# Antibody Fv substitutions against a bacterial cysteine-rich CPCC domain-containing protein

Target, a bacterial cysteine-rich CPCC domain-containing protein (possibly one domain of it): MRKLFRKNNTKLRCPCCNYKTLKEFGNYDICPVCFWEDDGVVDLDIISGPNHISLRQAQRNFMMFGGCDEHALSFVRKPKANEY

Starting Fv, with VH and VL each numbered sequentially: VH: EVQLVESGPALVKPTQTLTLTCSFSGFSLSDIGVSLSWIRQPPGKALEWLALISGFVDDDYITYSSSLKTRLTISKDTSKSQVVLTMTNMDPVDTATYYCARRGRNEEFYYFGLDLWGRGTLVTVSS VL: QPVLTQPPSASGTPGQRVTISCSGSSSNIGKYSVSWYQQVPGTAPKLLIYGNDERPSGVPDRFSGSKSATSASLAISGLQSEDEADYYCAAIENSDEITAVFGGGTKLTVL

In silico complex, binder last:
Amino acid sequence: MRKLFRKNNTKLRCPCCNYKTLKEFGNYDICPVCFWEDDGVVDLDIISGPNHISLRQAQRNFMMFGGCDEHALSFVRKPKANEY
Amino acid sequence: EVQLVESGPALVKPTQTLTLTCSFSGFSLSDIGVSLSWIRQPPGKALEWLALISGFVDDDYITYSSSLKTRLTISKDTSKSQVVLTMTNMDPVDTATYYCARRGRNEEFYYFGLDLWGRGTLVTVSS
Amino acid sequence: QPVLTQPPSASGTPGQRVTISCSGSSSNIGKYSVSWYQQVPGTAPKLLIYGNDERPSGVPDRFSGSKSATSASLAISGLQSEDEADYYCAAIENSDEITAVFGGGTKLTVL
């Protein structure tokens, strides 16, 4: 049986900012738009180890100031057209 | 077409509760990065931000002006594409034009930037 | 007293360059981006600058923004009579809670 593959140009949505920036879930990739490090946590209230805040707080931070936390603001970029 | 339209009473008596409605079309509060704010402007005076609501993710996110938060409630009615602001205990100093404004998702406005405004509605609180 | 402080007025003649300041603190401009709004009398505000220095589509490049430390500046080069308006800065304020704030506004007169 052939191994199924995903298209390499199809990104998954970041759980914090909802832009299509992640290659896969739970691989500790950092979202370039909001700087959330994807540790596989999707429960809103669990404190994320690498991020040191809950996903709920990160989503609120992103909605207000454009990053998962204040530290992120030195590293984030605006989303690209294909990331919407 | 993308639009915001404010509606509500033109005249309110002191101590009454003001209810304002922002009717929107051409976008969804569930769209990425989208939120609606209420802003007021007394005649000849500065803009004052009042409240924000977003339906972006699993729960609505709501935040209020620190000085007015005990008097404000913001909510949405998804079935009507409307956002509603209530403000209790109105006083003549609350006379202002009230605006509804959107922070949109387009790449020009991904930070806090209010890229679409309604024309505003004047509310007079008579003494 | 507004959290963000702007001069109440500014003036210039056509063709000149004018700057409008916006002074804040570490709880707002020191951490978060600034936006600027133009309000022609009798109309709603219009977004002029976001992200400190970015222009929305349709805003001429003679409008520019900058930020240094806890202050921001709007510059208008090649001043035109239609630039006569009120100008407001805005930013996120994060002290006890995360909110938004506007500056007190600057009335620009074109002589």

All structures and binding outcomes here were predicted by computer, and none was measured.

## VH D59Y and VL Y32N

VH Asp59, in CDR-H2, formed a salt bridge with target Arg56. VL Tyr32, in CDR-L1, lay against target Phe65, Glu70 and Leu73 and hydrogen-bonded to Glu70. The predicted outcome of replacing both was a large loss of binding, so the starting design stayed.

The mutant could not be placed reliably on the target. Removing either the charge or the aromatic ring could have been responsible.

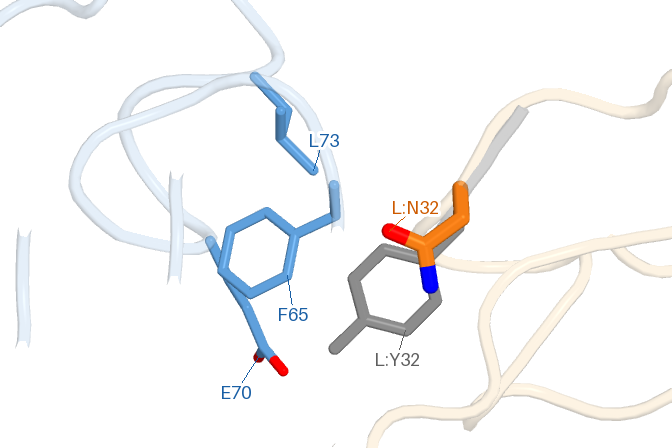
VL Y32N, overlaid on the earlier pose beside target Phe65, Glu70 and Leu73, with the old side chain gray, the new one orange and the target blue. These views use one predicted model apiece and draw its polar contacts as dashes; the discussion ignores those that don't recur across predictions.

## VH D58E and VL Y32H

VH Asp58, in CDR-H2, rested on target Leu44, and VL Tyr32 covered target Phe65, Glu70 and Leu73. With both altered, the modelled grip stayed about as it was, and neither substitution was kept.

VH Glu58 still touched Leu44. VL His32 lost Leu73 but held Phe65 and Glu70, including the hydrogen bond, suggesting that a smaller ring with a donor could do much of tyrosine's job.

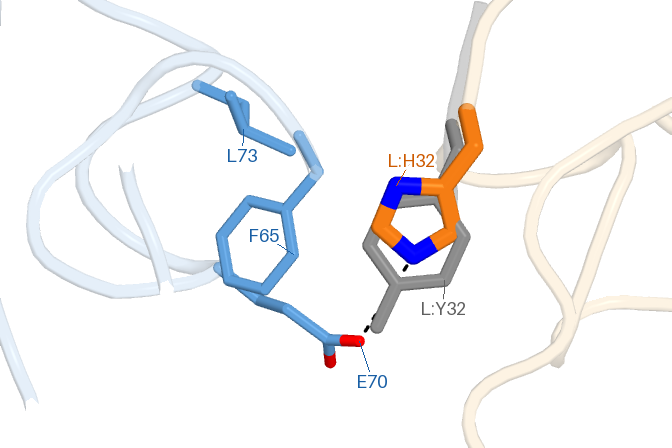
VL Y32H with target Phe65, Glu70 and Leu73.

## VL I92M

VL Ile92, in CDR-L3, packed against target Met64. The prediction placed the methionine mutant below the best design so far, and isoleucine was retained.

No dependable pose emerged. Both residues are hydrophobic, so the compact, branched shape of isoleucine may have mattered.

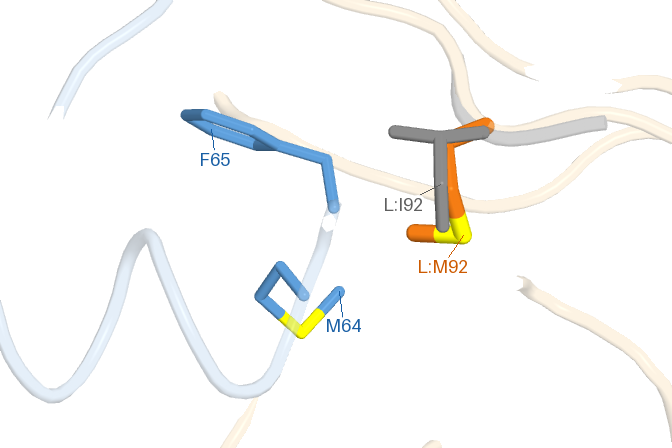
VL I92M beside target Met64 and Phe65.

## VH D58L

VH Asp58 set a charged group beside the hydrophobic target Leu44. The computed outcome of leucine there was essentially no change in binding, and it was not adopted.

VH Leu58 also touched Leu44, while VH Phe56 lost target Asn18. A more hydrophobic partner for Leu44 apparently offered no net benefit.

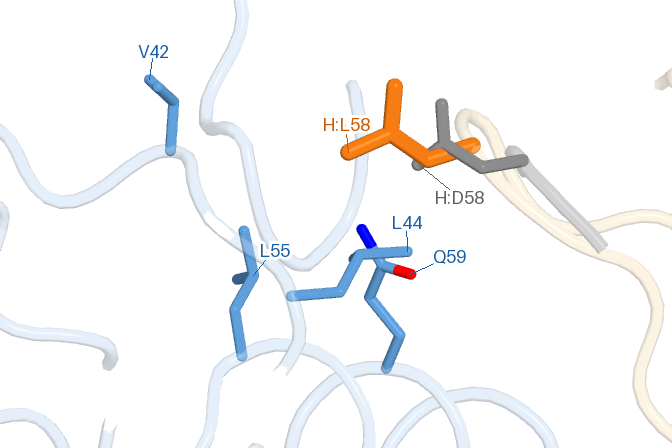
VH D58L among target Val42, Leu44, Leu55 and Gln59.

## VH G33Y, F56L and D58N

VH Gly33, in CDR-H1, only grazed target Met63. In CDR-H2, VH Phe56 contacted target Cys17, Asn18 and Met63, and VH Asp58 touched target Leu44. These substitutions tightened the predicted grip, and the mutant became the best design so far.

VH Tyr33 packed against target Cys17, Phe62 and Met63 and hydrogen-bonded to the Cys16 backbone. VH Leu56 lay along target Gln59, Arg60 and Met63, while VH Asn58 kept Leu44 and added a hydrogen bond to Gln59. Tyrosine seemed to take over surface vacated by phenylalanine, although this mutant alone could not apportion the credit.

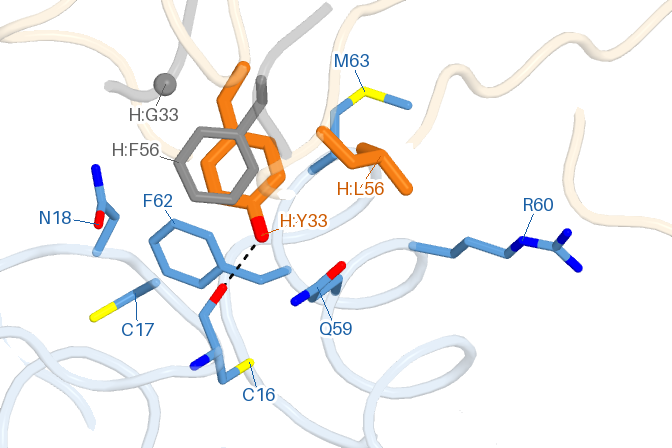
VH F56L and G33Y with target Cys16, Cys17, Asn18, Gln59, Arg60, Phe62 and Met63.

## VH Y33I

VH Tyr33 bonded to the target Cys16 backbone and covered Cys17, Phe62 and Met63. Isoleucine put the computed binding below that of the best design so far, so tyrosine stayed.

VH Ile33 reached only Phe62. Being shorter and lacking a hydroxyl, it probably could not supply the same combination of broad packing and hydrogen bonding.

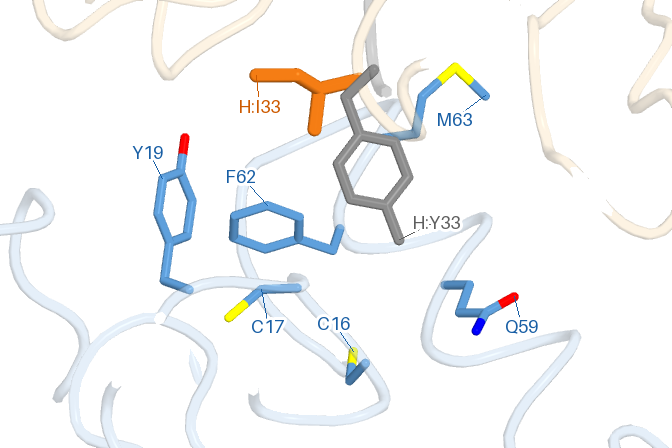
VH Y33I near target Cys16, Cys17, Tyr19, Gln59, Phe62 and Met63.

## VH Y33H, VH N106T and VL I92D

VH Tyr33 spanned target Cys16, Cys17, Phe62 and Met63. VH Asn106, in CDR-H3, brushed target Tyr19 and Tyr84, and VL Ile92 sat on target Met64. The predicted result was a large loss, and the mutant was discarded.

Its position on the target was uncertain. Histidine lacks tyrosine's reach, and aspartate would put a charge against methionine, but neither effect was isolated.

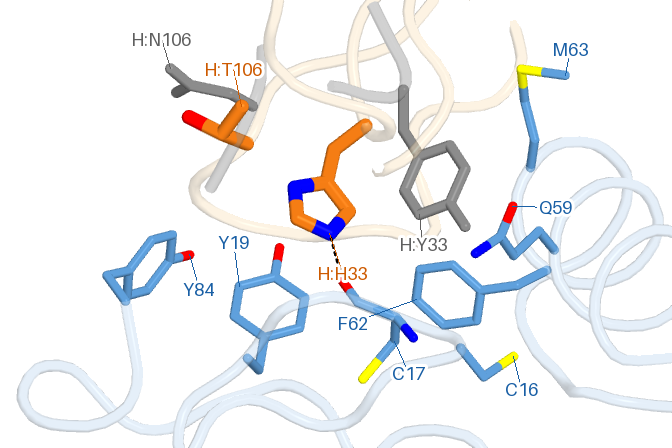
VH Y33H and N106T with target Cys16, Cys17, Tyr19, Gln59, Phe62, Met63 and Tyr84.

## VH N58L

VH Asn58 touched target Leu44 and hydrogen-bonded to target Gln59. Leucine loosened the modelled grip, and asparagine was kept.

VH Leu58 retained Leu44 but could not form the bond, and neighboring VH Leu56 and Val57 also lost Gln59. Leucine had earlier matched aspartate, which likewise lacked this bond, so asparagine's advantage probably came from its amide.

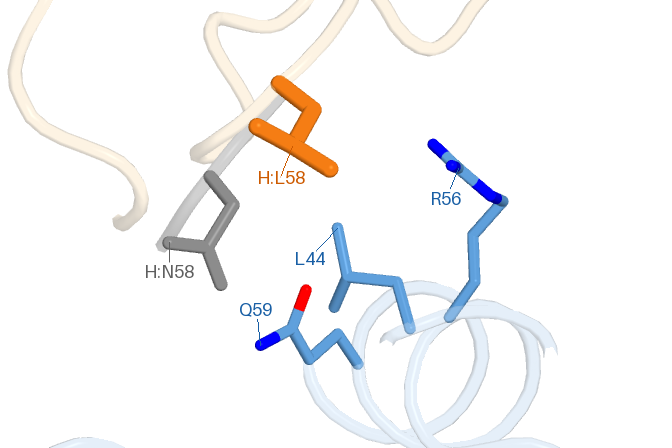
VH N58L beside target Leu44, Arg56 and Gln59.

## VH L56M, VH R103D and VL I92F

VH Leu56 lay on target Gln59, Arg60 and Met63. VH Arg103, in CDR-H3, hydrogen-bonded to the target Met63 backbone, and VL Ile92 touched target Met64. The mutant was predicted to fall far below the best design so far and was dropped.

VH Met56 lost Met63, VH Asp103 made no lasting contact, and VL Phe92 stayed on Met64. Aspartate cannot donate a hydrogen bond to a backbone carbonyl as arginine can, which may have contributed.

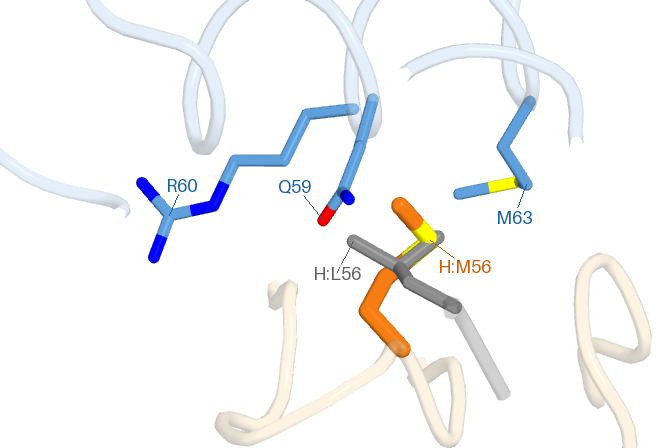
VH L56M against target Gln59, Arg60 and Met63.

## VH S35R

VH Ser35, in CDR-H1, made only slight contact with target Met63. The computed outcome of arginine there was a large loss of engagement, so serine remained.

The model settled on no reliable complex. A long, charged side chain probably did not fit so close to the methionine and the binder residues around it.

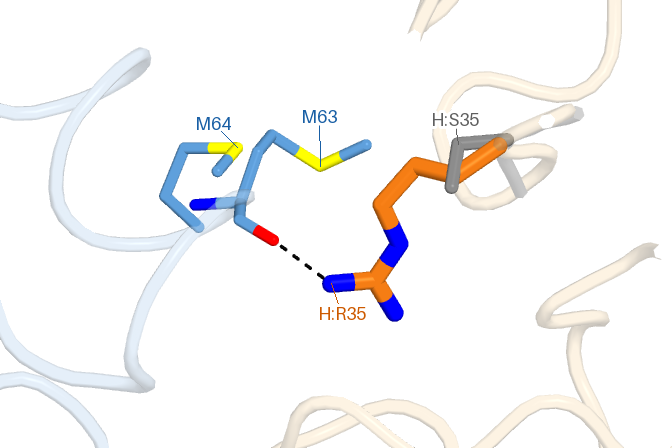
VH S35R near target Met63 and Met64.

## VH Y61E, VH R103V and VL K31R

VH Tyr61, in CDR-H2, covered target Arg60, Met63 and Met64, and VH Arg103 bonded to the Met63 backbone. VL Lys31, in CDR-L1, packed and paired with target Glu70. Altering these greatly loosened the predicted grip, and nothing was carried forward.

VH Glu61 gained a salt bridge to Arg60 but lost Met64, VH Val103 had no stable contact, and VL Arg31 kept the Glu70 salt bridge. The new charge pair apparently did not make up for the lost packing and backbone bond.

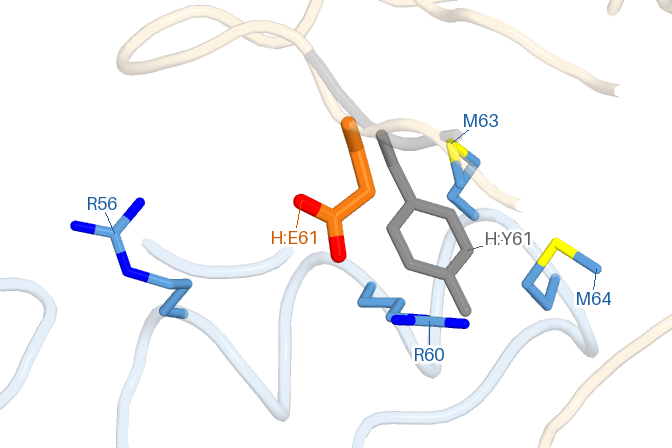
VH Y61E with target Arg56, Arg60, Met63 and Met64.

## VH E107W

VH Glu107, in CDR-H3, scarcely reached target Tyr84. The prediction placed the tryptophan mutant above the best design so far, which it replaced.

VH Trp107 packed against target Lys78 and Pro79, displacing VH Tyr110 from both. A broad indole ring suits proline and the aliphatic part of lysine, and likely made better use of this position than glutamate had.

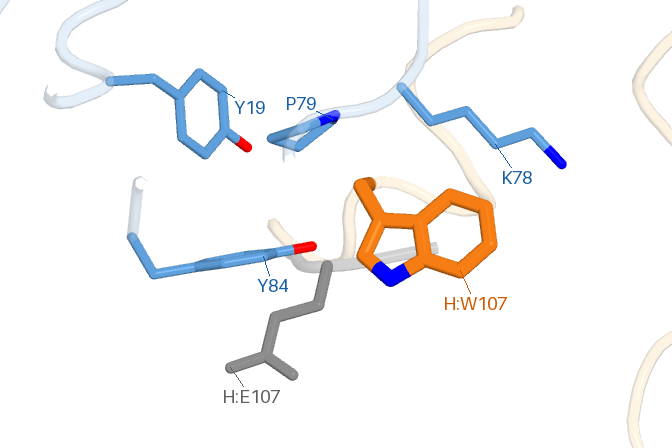
VH E107W among target Tyr19, Lys78, Pro79 and Tyr84.

## VH S54A and D59E

In CDR-H2, VH Ser54 touched target Met63 and VH Asp59 formed a salt bridge with target Arg56. The predicted outcome was an improvement, and this mutant became the best design so far.

VH Ala54 stayed on Met63, which VH Ser35 now also contacted. VH Glu59 packed against Arg56 and paired with both Arg56 and Arg60. Glutamate's extra reach and alanine's nonpolar surface were both plausible contributors. VH Trp107 meanwhile left target Lys78 and now lay on target Tyr19.

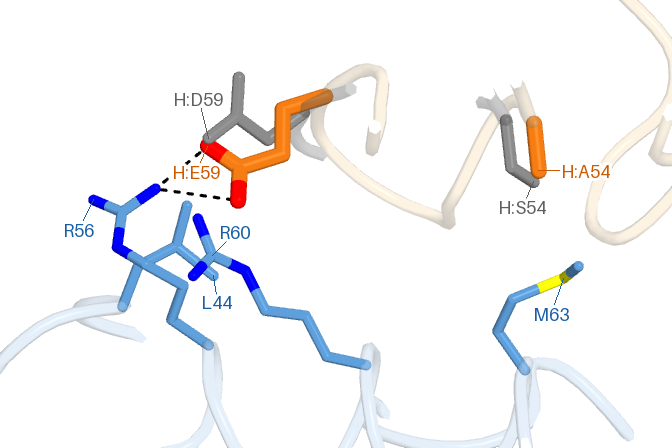
VH D59E and S54A with target Leu44, Arg56, Arg60 and Met63.

## VH V57A and W107I

VH Val57, in CDR-H2, contacted target Asn18 and Gln59, and VH Trp107 lay on target Tyr19. These substitutions weakened the modelled grip considerably and were not kept.

VH Ala57 only skimmed Gln59, and VH Ile107 had no persistent contact. VH Tyr33 also shifted from target Cys16, Cys17 and Phe62 toward Asn18 and Tyr19. Shrinking both side chains may have removed support for the original pose.

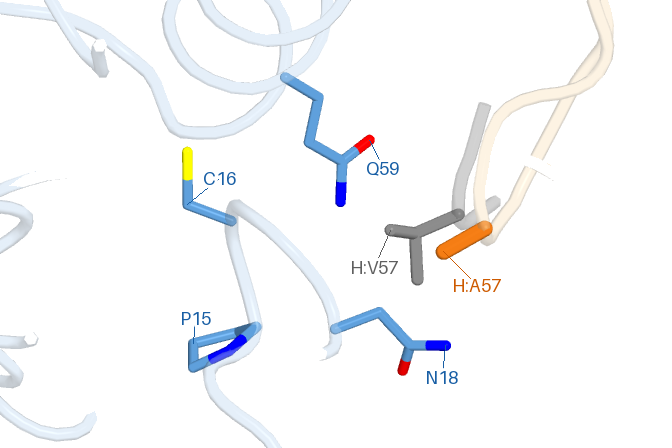
VH V57A beside target Pro15, Cys16, Asn18 and Gln59.

## VH A54E and Y61F

VH Ala54 sat against target Met63, and VH Tyr61 against target Arg60 and Met64. The computed binding fell far below that of the best design so far, which was retained.

Both new residues kept those partners, so their contact lists explained little. VH Ser35 lost Met63, however, and VH Tyr33 moved its hydrogen bonding from the target Cys16 backbone to Cys17 and Asn18. A carboxylate crowded against methionine was a likely cause, though the missing tyrosine hydroxyl could not be excluded.

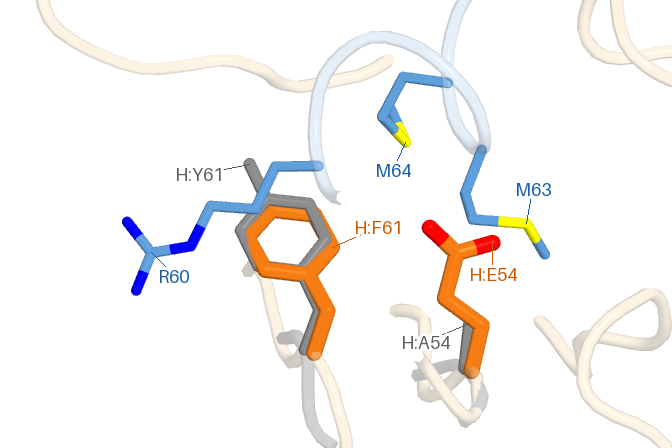
VH Y61F and A54E with target Arg60, Met63 and Met64.

## VH Y33I, N58Q and F109Y

VH Tyr33 engaged target Cys16, Cys17, Phe62 and Met63, and VH Asn58 engaged target Leu44 and Gln59. VH Phe109, in CDR-H3, rested on target Arg77 and Lys78. The predicted outcome was a large loss, and the mutant was set aside.

VH Gln58 preserved both contacts, including the hydrogen bond. VH Ile33 only brushed target Tyr19 and Met63, and VH Tyr109 made no consistent contact. Y33I had already been unfavorable alone and probably explained part of the drop.

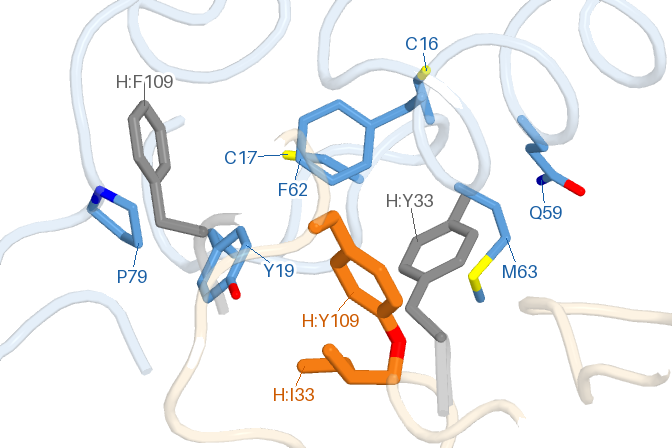
VH Y33I and F109Y with target Cys16, Cys17, Tyr19, Gln59, Phe62, Met63 and Pro79.

## VH Y33L, S35V and Y61E

VH Tyr33 lay across target Cys16, Cys17, Phe62 and Met63, VH Ser35 touched Met63, and VH Tyr61 covered target Arg60 and Met64. Altering them sharply loosened the predicted grip, and the best design so far stood.

VH Leu33 made only glancing contact with target Tyr19 and Phe62, while VH Val35 stayed on Met63. VH Glu61 again gained an Arg60 salt bridge and lost Met64, and VH Asn58 lost its bond to target Gln59. Removing both aromatic rings probably cost more than the charge pair returned.

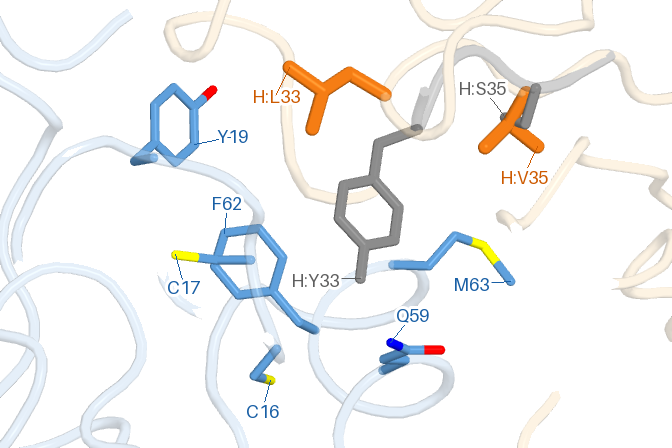
VH Y33L and S35V near target Cys16, Cys17, Tyr19, Gln59, Phe62 and Met63.

## The resulting design

The best design overall carried VH G33Y, S54A, F56L, D58N, D59E and E107W, with VL unchanged. It was predicted to bind far better than the starting Fv, and its interface was modelled with confidence.

Final sequence: VH: EVQLVESGPALVKPTQTLTLTCSFSGFSLSDIYVSLSWIRQPPGKALEWLALIAGLVNEDYITYSSSLKTRLTISKDTSKSQVVLTMTNMDPVDTATYYCARRGRNWEFYYFGLDLWGRGTLVTVSS VL: QPVLTQPPSASGTPGQRVTISCSGSSSNIGKYSVSWYQQVPGTAPKLLIYGNDERPSGVPDRFSGSKSATSASLAISGLQSEDEADYYCAAIENSDEITAVFGGGTKLTVL

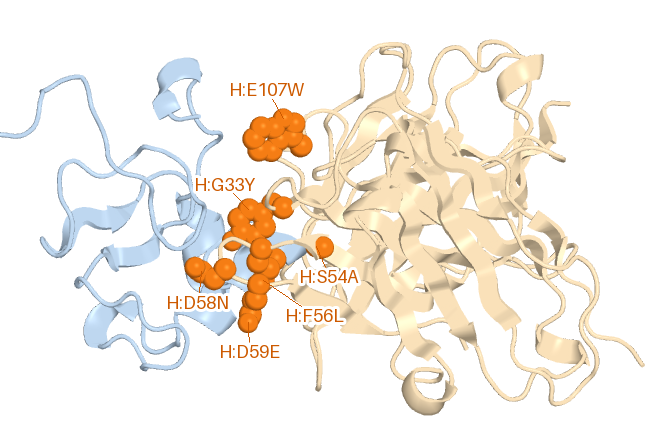
The whole final complex, with the target pale blue, the binder pale orange and side chains that differ from the start as orange spheres.

## What the predictions favored against this target

The interface centered on helical target residues Met63 and Met64. Around Met63, the predictions favored small, uncharged residues at VH 35 and 54, leucine at VH 56, and arginine at VH 103 to bond to the backbone. Met64 was best served by VH Tyr61 and the branched VL Ile92. Tyrosine at VH 33 linked this patch to the target's cysteine loop through packing and a hydrogen bond.

Around that center, the favored design offered an amide at VH 58 for target Gln59, valine beside it at VH 57, and glutamate at VH 59 for target Arg56 and Arg60. Aromatics at VH 107 and 109 covered the target's loop residues Tyr19, Arg77 and Lys78. Target Glu70 was met by a positive charge at VL 31 and a hydrogen-bonding ring at VL 32.

The predictions argued most directly against isoleucine at VH 33, arginine at VH 35, leucine in place of VH Asn58, and methionine at VL 92. Evidence from combined substitutions also counseled against acids at VH 54, 61 and 103 or VL 92, against shrinking VH 57 and 107 together, and against trading aromatic packing for an extra salt bridge.